The target is an SH3b domain-containing protein from the Bacillus cereus group, possibly just one domain of it.

Target sequence: MLKRKMSVFVLSFLTLAATFFPSGHAAFADGPGYYTVMSNGEYVNMRSGPSTRYGIMLAYKPGSFLYVDCYKHGAYITGYYGTSNIWNHVYDPNLNTYGYISDTYMYTGSSSPVVPMCHSDR

Starting antibody Fv, numbered sequentially along each chain: VH: EVQLLESGGGLVQPGGSLRLSCAASGITFSNASVLYWVRQAPGKGLEWIGSIIGRKRTPTYYADSAKGRFTISRDNSKNTLYLQMNSLRAEDTAVYYCARIEPPGDELYNLWGQGTLVTVSS VL: DIQMTQSPSSLSASVGDRVTITCQASESIYNNALAWYQQKPGKAPKLLIYRASTLQSGVPSRFSGSGSGTDFTLTISSLQPEDFATYYCQQFSSVEPFAYTFGGGTKVEIK

Predicted structure:
């Protein structure tokens, strides 16, 4: 697992070439908040549920910010950060839309959940 | 009653500075809130000025007309959004609105204040 | 920033008329992230439509939105006396996140 939170270094562009080294420190779980979509350039799907069996609602470029409030376990996905069955419940304020994105495409600084588990009604 | 209320407008000389405030009542700004400023010069259309998401150390975004002169900040503990305007010019004369986007629920999705007038004149 | 070109800048219409207002973006609007607003003199704008075609709660069904990519349309199917106002489009494209630029506005006046 190579997924790490780079909150300080990602937010600074003053030394871009020198500050892109991932921190070796354990990431701080920040809870619900805005997190960045990451990929190798491909669009990342927001789905209606925590599996590829659920319909695609929207697609996002890497660098997009989405609000993450909770997570569920779902299908195993191999994505930008490796393999995981963690799916984040996300909100896009620009479209007033909720959906699910595999945690393997979200920069949270941790391969463990950084948000609480969703209530069963989601 | 849920509302946003802008304050701090008034008459200022070219080259001067002014800080606008936008206070929320009946609701609380959250980590999910997207807050932005819009201005409208007399008899003209709406112009987006800049946006801020989340809490402290969160990304801010500015229109070209505002870059380098205006700074957006927020203080969730005071439930208030700020616009610091420096090096003011006559073309900055406008009614300034604040606006909020929040996840739906019992809260309003897209909420606007009533505006505060800034006049830049000798 | 994405530039929004709105047309016409003004129009005159009678009660009962069908009114069509267009908005064109300088770049494709990703995910149809476009809203329409109504503004009356001395008031803040009121949201009518988001996601290009989704009607905001409490907005009359005579308002509708359509379009994708760079071309978007607001339609009022049968103009009412309370609909005389200025209308704006606003883009929310994720290409420039949180850069919420507006069209120049369309003033709808009584004929």
């Amino acid at each position: 697992m190579l997924k790490r939170k780079m909150s300080v270094f990602v937010l600074s562009f003053l030394t871009l070439a020198a500050t892109f080294f991932p921190s070796g420190h354990a990431a701080f779980a920040d809870g619900p908040g805005y997190y960045t979509v990451m990929s190798n350039g491909e669009y990342v799907n927001m789905r209606s549920g925590p599996s590829t069996r659920y319909g695609i609602m929207l697609a996002y470029k890497p660098g997009s910010f989405l609000y993450v409030d909770c997570y569920k376990h779902g299908a195993y996905i191999t994505g930008y950060y490796g393999t995981s069955n963690i799916w984040n419940h996300v909100y896009d304020p620009n479209l007033n839309t909720y959906g699910y994105i595999s945690d393997t495409y979200m920069y949270t600084g941790s391969s463990s959940p950084v948000v609480p588990m969703c209530h069963s009604d989601r | 009653e849920v509302q946003l209320l802008e304050s701090g407008g008034g008459l200022v000389q070219p080259g001067g500075s002014l800080r606008l405030s936008c206070a929320a009542s009946g609701i609380t700004f959250s980590n999910a809130s997207v807050l932005y400023w819009v201005r409208q010069a007399p008899g003209k259309g709406l112009e987006w000025i800049g946006s801020i998401i989340g809490r402290k150390r969160t990304p801010t975004y500015y229109a070209d007309s505002a870059k380098g002169r205006f700074t957006i900040s927020r203080d969730n503990s005071k439930n208030t959004l700020y616009l610091q305007m420096n090096s003011l010019r006559a073309e900055d004369t406008a009614v300034y609105y604040c606006a909020r986007i929040e996840p739906p629920g019992d809260e309003l999705y897209n909420l606007w204040g009533q505006g505060t007038l800034v006049t830049v004149s000798s | 920033d994405i530039q929004m070109t709105q047309s016409p800048s003004s129009l005159s219409a009678s009660v009962g008329d069908r009114v069509t207002i267009t908005c064109q973006a300088s770049e494709s609007i990703y995910n149809n992230a476009l809203a329409w607003y109504q503004q009356k003199p001395g008031k803040a704008p009121k949201l009518l439509i988001y996601r290009a075609s989704t009607l905001q709660s409490g907005v009359p069904s005579r308002f509708s939105g359509s379009g994708s990519g760079t071309d978007f349309t607001l339609t009022i199917s049968s103009l009412q006396p309370e609909d005389f106002a200025t209308y704006y489009c606003q883009q929310f494209s994720s290409v420039e996140p949180f850069a919420y630029t507006f069209g120049g506005g369309t003033k709808v006046e009584i004929k």

All structures and binding effects described here are computed estimates that experiments would have to confirm.

Heavy-chain A32S/Y109R is a poorer predicted binder than the starting design, which remains the current lead. In CDR-H1, Ser32 preserves alanine's backbone hydrogen bond to target Tyr34 and its contact with target Tyr67. In CDR-H3, Tyr109 hydrogen-bonds to the backbone of target Pro93 and rests against target Asn96, whereas arginine bonds only to the target's Asn94 backbone. Heavy-chain Pro104 and light-chain Tyr50 also let go of Asn96. A new salt bridge from heavy-chain Arg57 to target Asp30 apparently cannot make up for this looser fit.

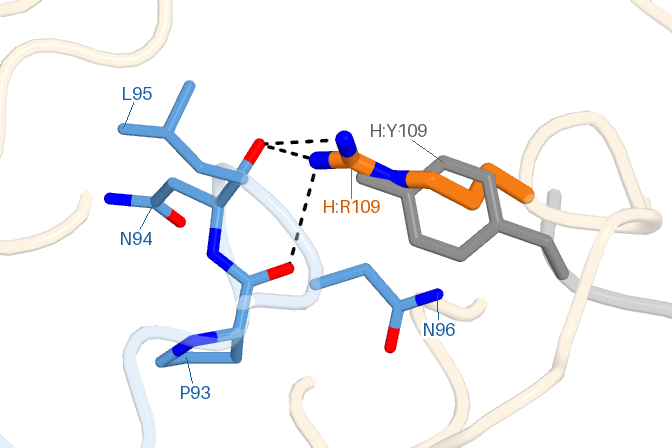
Heavy-chain Y109R near target Pro93 to Asn96, with the old binder laid onto the new pose, the old side chain gray, the new one orange and target residues blue. Each close-up shows one of several predicted models, with close polar atoms joined by dashes; the text follows the consensus of the predictions, so the two can differ.

With heavy-chain P104L/light-chain R51D, computed binding goes down sharply. The mutant cannot be placed reliably, so only the original contacts offer clues. Pro104 in CDR-H3 lies against target Tyr91, Asn96 and Tyr98, while Arg51 in CDR-L2 hydrogen-bonds to target Thr97 and the backbone of Leu95 and Asn96. Leucine may relax a loop that proline holds in shape, and aspartate has neither arginine's reach nor its hydrogen-bond donors.

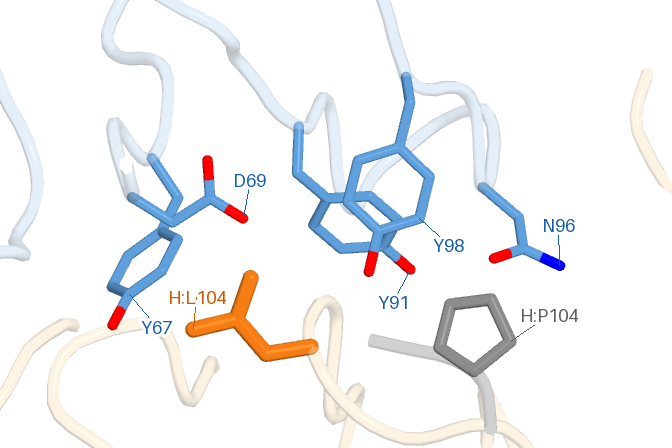
Heavy-chain P104L, laid onto the earlier pose, near target Tyr91, Asn96 and Tyr98.

Light-chain A33F/Y50I/R51V is computed to be strongly unfavorable, and its pose is uncertain. All three positions face the same target loop: Ala33 of CDR-L1 and Arg51 touch Leu95, and framework Tyr50 touches Asn96. Phenylalanine may crowd the space alanine occupies, while isoleucine and valine put short, nonpolar side chains against a partly polar surface.

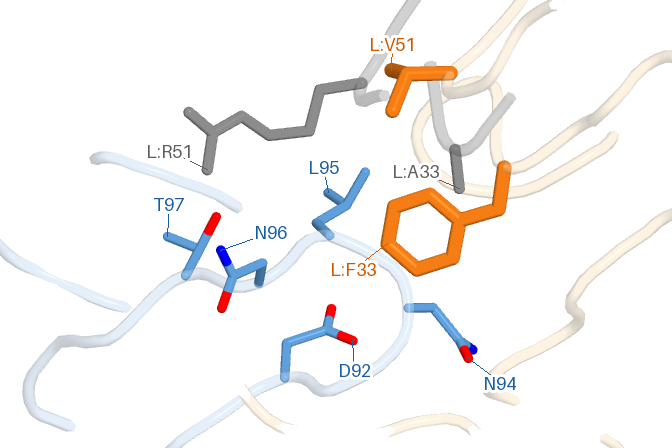
Light-chain A33F and R51V beside target Asn94, Leu95, Asn96 and Thr97.

Heavy-chain A32M/I53L scores below the current lead. Met32 retains alanine's contacts and also reaches target Tyr91, and Leu53 in CDR-H2 meets target Tyr34 as isoleucine did. Elsewhere, heavy-chain Tyr109 gains a bond to the target's Asn94 backbone, and light-chain Tyr50 loses touch with target Asn96. These small exchanges do not clearly explain the decline.

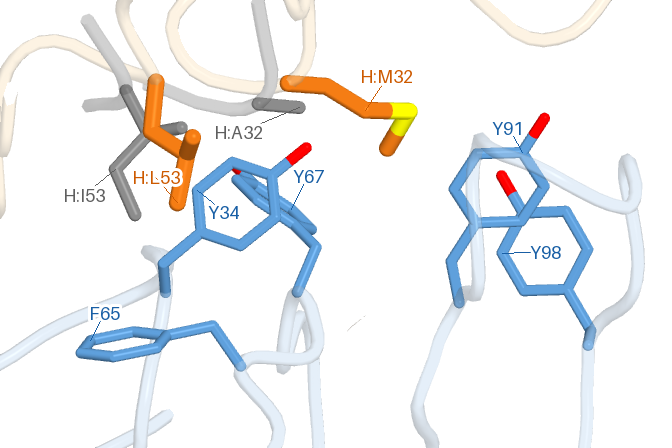
Heavy-chain A32M and I53L among target Tyr34, Phe65, Tyr67 and Tyr91.

Light-chain Y30F/F92Y/Y100N is a much poorer predicted binder, with no dependable pose. Tyr30 in CDR-L1 sits against target Tyr43, Ala59 and Tyr60 and hydrogen-bonds to the Ala59 backbone, a bond that may need the hydroxyl phenylalanine lacks. In CDR-L3, Phe92 and Tyr100 both touch and hydrogen-bond to target Asn94, the former through its backbone. The mutant therefore disturbs two patches at once, and the cause cannot be singled out.

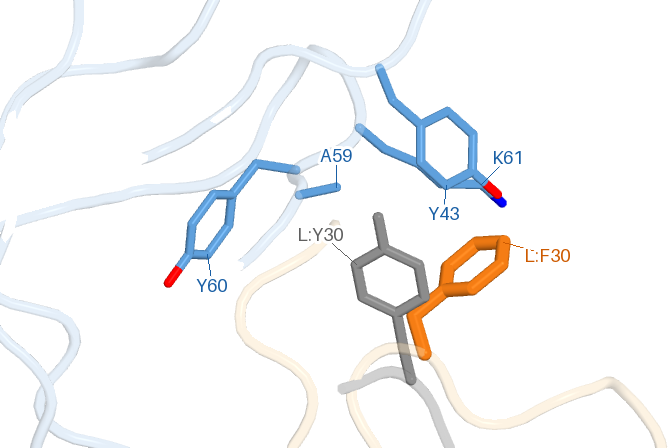
Light-chain Y30F beside target Tyr43, Ala59, Tyr60 and Lys61.

Computed binding goes down for heavy-chain N31R/P103V, again without a trustworthy pose. Asn31 in CDR-H1 only grazes target Pro32, Tyr34 and Tyr67, and Pro103 in CDR-H3 lies against target Tyr91. Proline rings pair well with aromatic faces, so valine may cost both that fit and some loop rigidity, though the larger arginine could also be responsible.

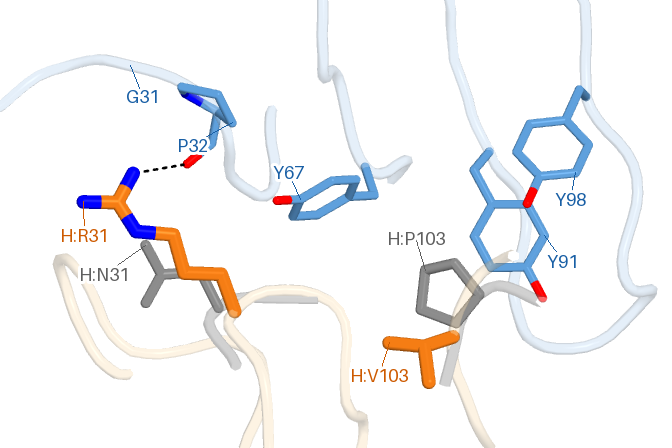
Heavy-chain N31R and P103V near target Pro32, Tyr67 and Tyr91.

Heavy-chain P59K/light-chain F92L scores above the current lead and replaces it. Lys59 in CDR-H2 keeps proline's contact with target Phe65, plausibly through its long hydrocarbon stem. Leu92 still touches target Asn94 but gives up the backbone hydrogen bond, and light-chain Tyr50 gains contact with target Leu95. The contacts leave the source of the improvement unclear.

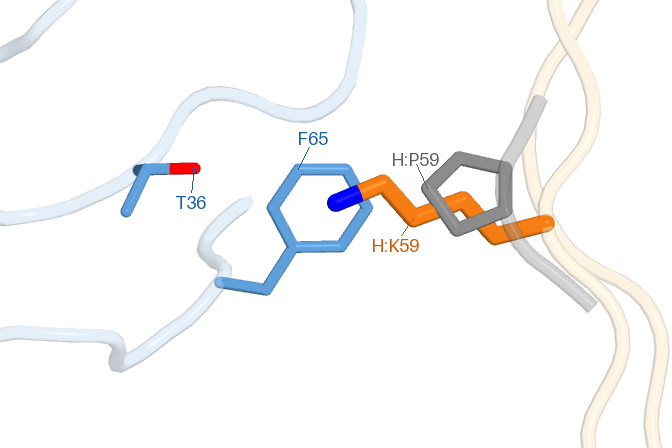
Heavy-chain P59K beside target Thr36 and Phe65.

Light-chain Y50V/P97T is computed to be unfavorable. In the current lead, Tyr50 covers target Leu95 and Asn96 and hydrogen-bonds to the latter, while valine makes no lasting contact. Position 97 in CDR-L3 has no stable hold on the target as either proline or threonine. Light-chain Ser94 and Val95 gain backbone hydrogen bonds to target Asn94 and Phe65, respectively, but losing the tyrosine's reach probably outweighs them.

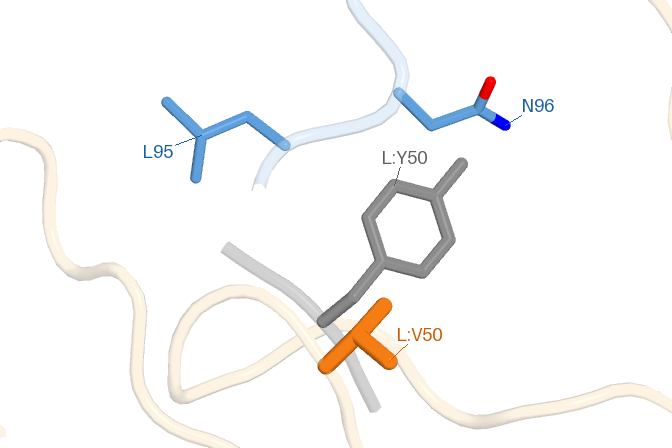
Light-chain Y50V beside target Leu95 and Asn96.

For heavy-chain Y109L/light-chain Y50N, computed binding goes down steeply. The two tyrosines together engage target Pro93, Leu95 and Asn96, and neither replacement keeps a regular contact. The pose shifts, separating heavy-chain Ile101 from target Pro93, light-chain Tyr30 from target Tyr43, and light-chain Asn31 from target Leu58. This suggests that the pair, each combining a broad ring with a hydroxyl, helps seat the whole antibody.

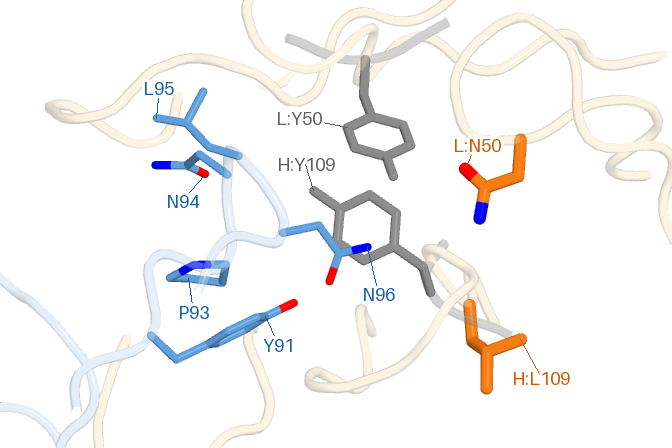
Heavy-chain Y109L and light-chain Y50N around target Pro93 to Asn96.

Light-chain L92F/S94Y/Y100S is a better predicted binder and becomes the current lead. Within CDR-L3, Ser94 had no persistent contact, but Tyr94 fits against target Tyr60, Ser64, Asp92 and Asn94, hydrogen-bonds to Asp92 and pairs backbone to backbone with Phe65. The restored Phe92 touches target Asn94 as leucine did, while Ser100 drops tyrosine's interactions with it. Light-chain Pro97 and Phe98 gain contacts with target Phe65 and Asn94, respectively, as heavy-chain Ile53 leaves Phe65 and light-chain Ala33 leaves target Leu95. Tyr94 is the likeliest contributor, although it is not tested alone.

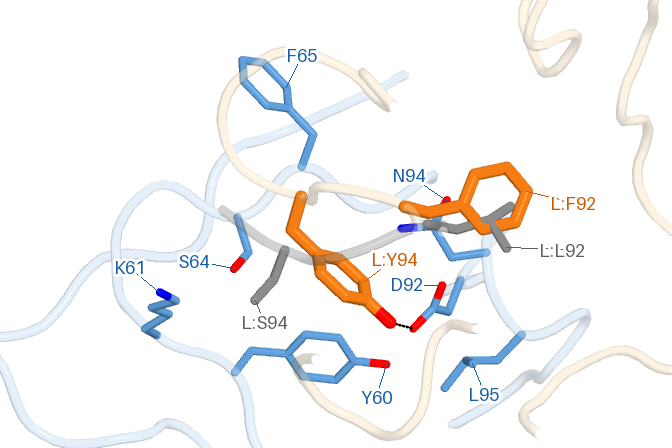
Light-chain S94Y and L92F near target Tyr60, Ser64, Phe65, Asp92 and Asn94.

Heavy-chain P104L/light-chain Y30W scores far below the current lead, and no reliable pose emerges. Pro104 now only brushes target Tyr98, so any cost of leucine may lie in loop shape. Tyr30 nestles against target Tyr43, Tyr60 and Lys61, where tryptophan would bring a wider ring and no hydroxyl. Either mutation could account for the drop.

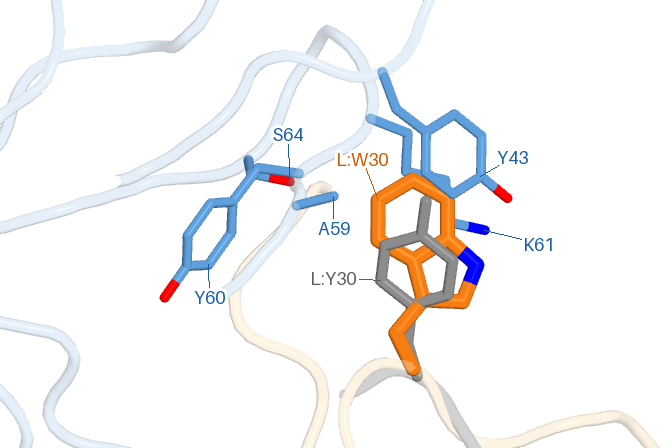
Light-chain Y30W, laid onto the earlier pose, near target Tyr43, Tyr60 and Lys61.

Heavy-chain Y109E/light-chain F92A/Y94S is a poorer predicted binder. Glu109 loses all of tyrosine's contacts with target Pro93, Asn94 and Asn96, whereas Ala92 still touches Asn94. Light-chain Ser94 keeps the hydrogen bonds to target Phe65 and Asp92 but none of the ring's packing, and neighboring CDR-L3 residues release target Tyr34, Gly63 and Phe65. Heavy-chain Tyr36 and Ile53 pick up target Asn94 and Phe65, respectively, yet these gains seem insufficient to replace the lost aromatic surface.

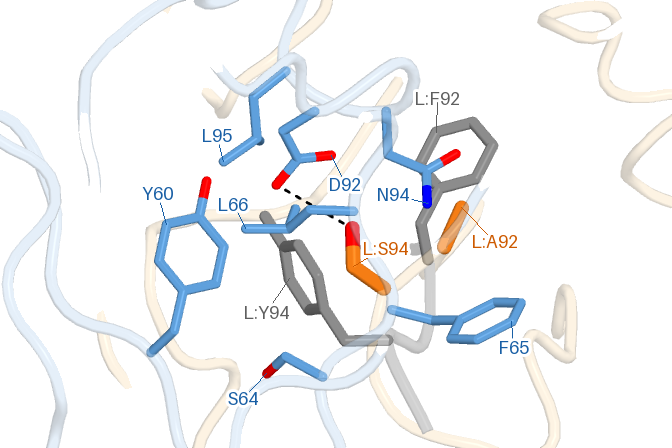
Light-chain Y94S and F92A near target Tyr60, Phe65, Asp92 and Asn94.

Computed binding goes up with heavy-chain K56E/I101R, and this mutant takes over as the current lead. In CDR-H3, Arg101 exchanges isoleucine's nonpolar contact with target Pro93 for a hydrogen bond to target Asn94, whose polar character suits a long donor side chain. Neither lysine nor glutamate at position 56 in CDR-H2 holds on to the target. The new bond is the visible explanation, though the charge reversal may also matter.

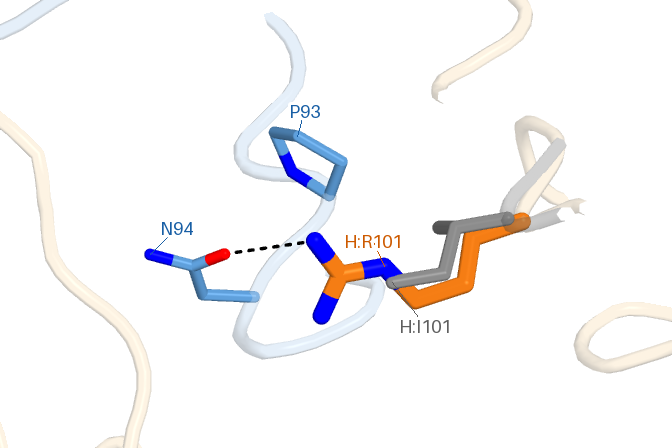
Heavy-chain I101R beside target Pro93 and Asn94.

Heavy-chain N31S/P103R/light-chain P97R is computed to be highly unfavorable. The antibody adopts a different pose. Ser31 trades asparagine's contacts with target Pro32 and Tyr67 for target Asp30 and Gly109, Arg103 bonds to target Gly31 and Tyr35 where proline lay against Tyr91, and Arg97 loses proline's contact with target Phe65. The new hydrogen bonds belong to another binding arrangement, and replacing two prolines that meet aromatic rings may be what undoes the original one.

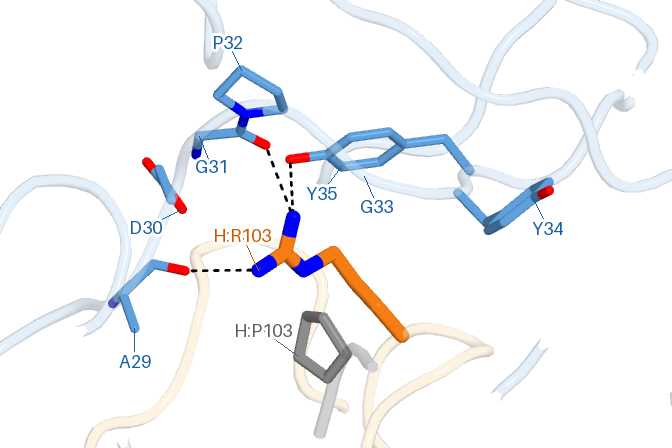
Heavy-chain P103R near target Gly31 and Tyr35, with the old binder laid onto the new pose.

Heavy-chain R101Y/P104V/light-chain Y94R scores below the current lead. Tyr101 forfeits the bond to target Asn94 and scarcely reaches target Pro93, and Val104 loses proline's faint contacts. Arg94 forms a salt bridge with target Asp92 but abandons tyrosine's packing and its backbone pairing with target Phe65. Light-chain Tyr30 also loses its hold on target Ala59 and Tyr60, although light-chain Tyr50 and Arg51 add bonds to target Asn96 and Leu95. Charge pairing at light-chain position 94 seems an inadequate substitute for the ring's fit.

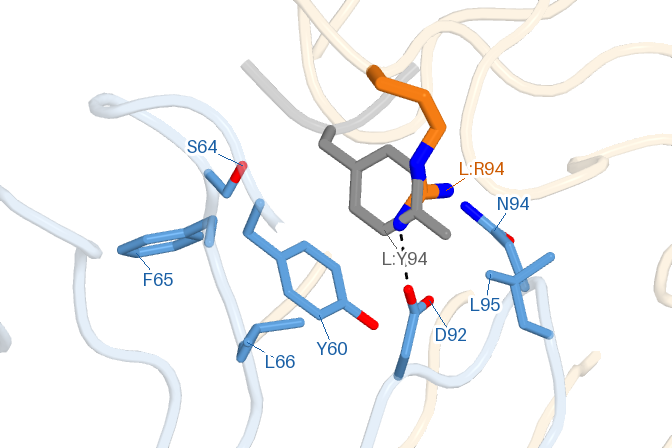
Light-chain Y94R near target Tyr60, Ser64, Phe65, Asp92 and Asn94.

The best design overall carries heavy-chain K56E/P59K/I101R and light-chain S94Y/Y100S, with light-chain position 92 back at its original phenylalanine. It is a far better predicted binder than the starting design, and its interface is modelled with confidence.

Final sequence: VH: EVQLLESGGGLVQPGGSLRLSCAASGITFSNASVLYWVRQAPGKGLEWIGSIIGRERTKTYYADSAKGRFTISRDNSKNTLYLQMNSLRAEDTAVYYCARREPPGDELYNLWGQGTLVTVSS VL: DIQMTQSPSSLSASVGDRVTITCQASESIYNNALAWYQQKPGKAPKLLIYRASTLQSGVPSRFSGSGSGTDFTLTISSLQPEDFATYYCQQFSYVEPFASTFGGGTKVEIK

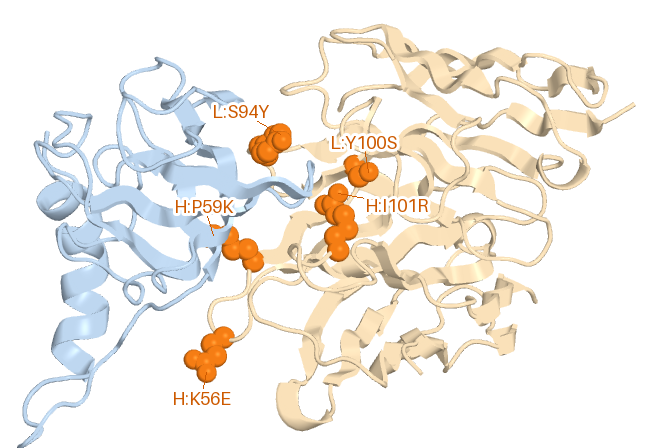
The final complex, with the target pale blue, the binder pale orange and side chains that differ from the start shown as orange spheres.

The predictions favor a binder that surrounds the target's Asp92 to Thr97 stretch with aromatic rings and hydrogen-bond donors. Heavy-chain Tyr109 and light-chain Tyr50 flank target Asn96, long arginines at heavy-chain 101 and light-chain 51 reach target Asn94 and Thr97, and light-chain Tyr94 links that stretch to target Tyr60, Ser64 and Phe65. Light-chain Tyr30 holds a second patch at target Tyr43 and Ala59 to Lys61. The target's Tyr34, Tyr67 and Tyr91 are met by compact heavy-chain residues such as Ala32, Ile53 and Pro103. Light-chain position 92 accepts leucine or phenylalanine, and light-chain Tyr100 can be given up, at least alongside Tyr94.

The predictions argue against replacing the tyrosines at heavy-chain 109 and light-chain 30, 50 and 94, shortening light-chain Arg51, or removing heavy-chain Pro103 and Pro104. They also give little reward to a new salt bridge that comes at the expense of close packing. Because every mutant combines mutations, these preferences remain inferences that single substitutions would need to test.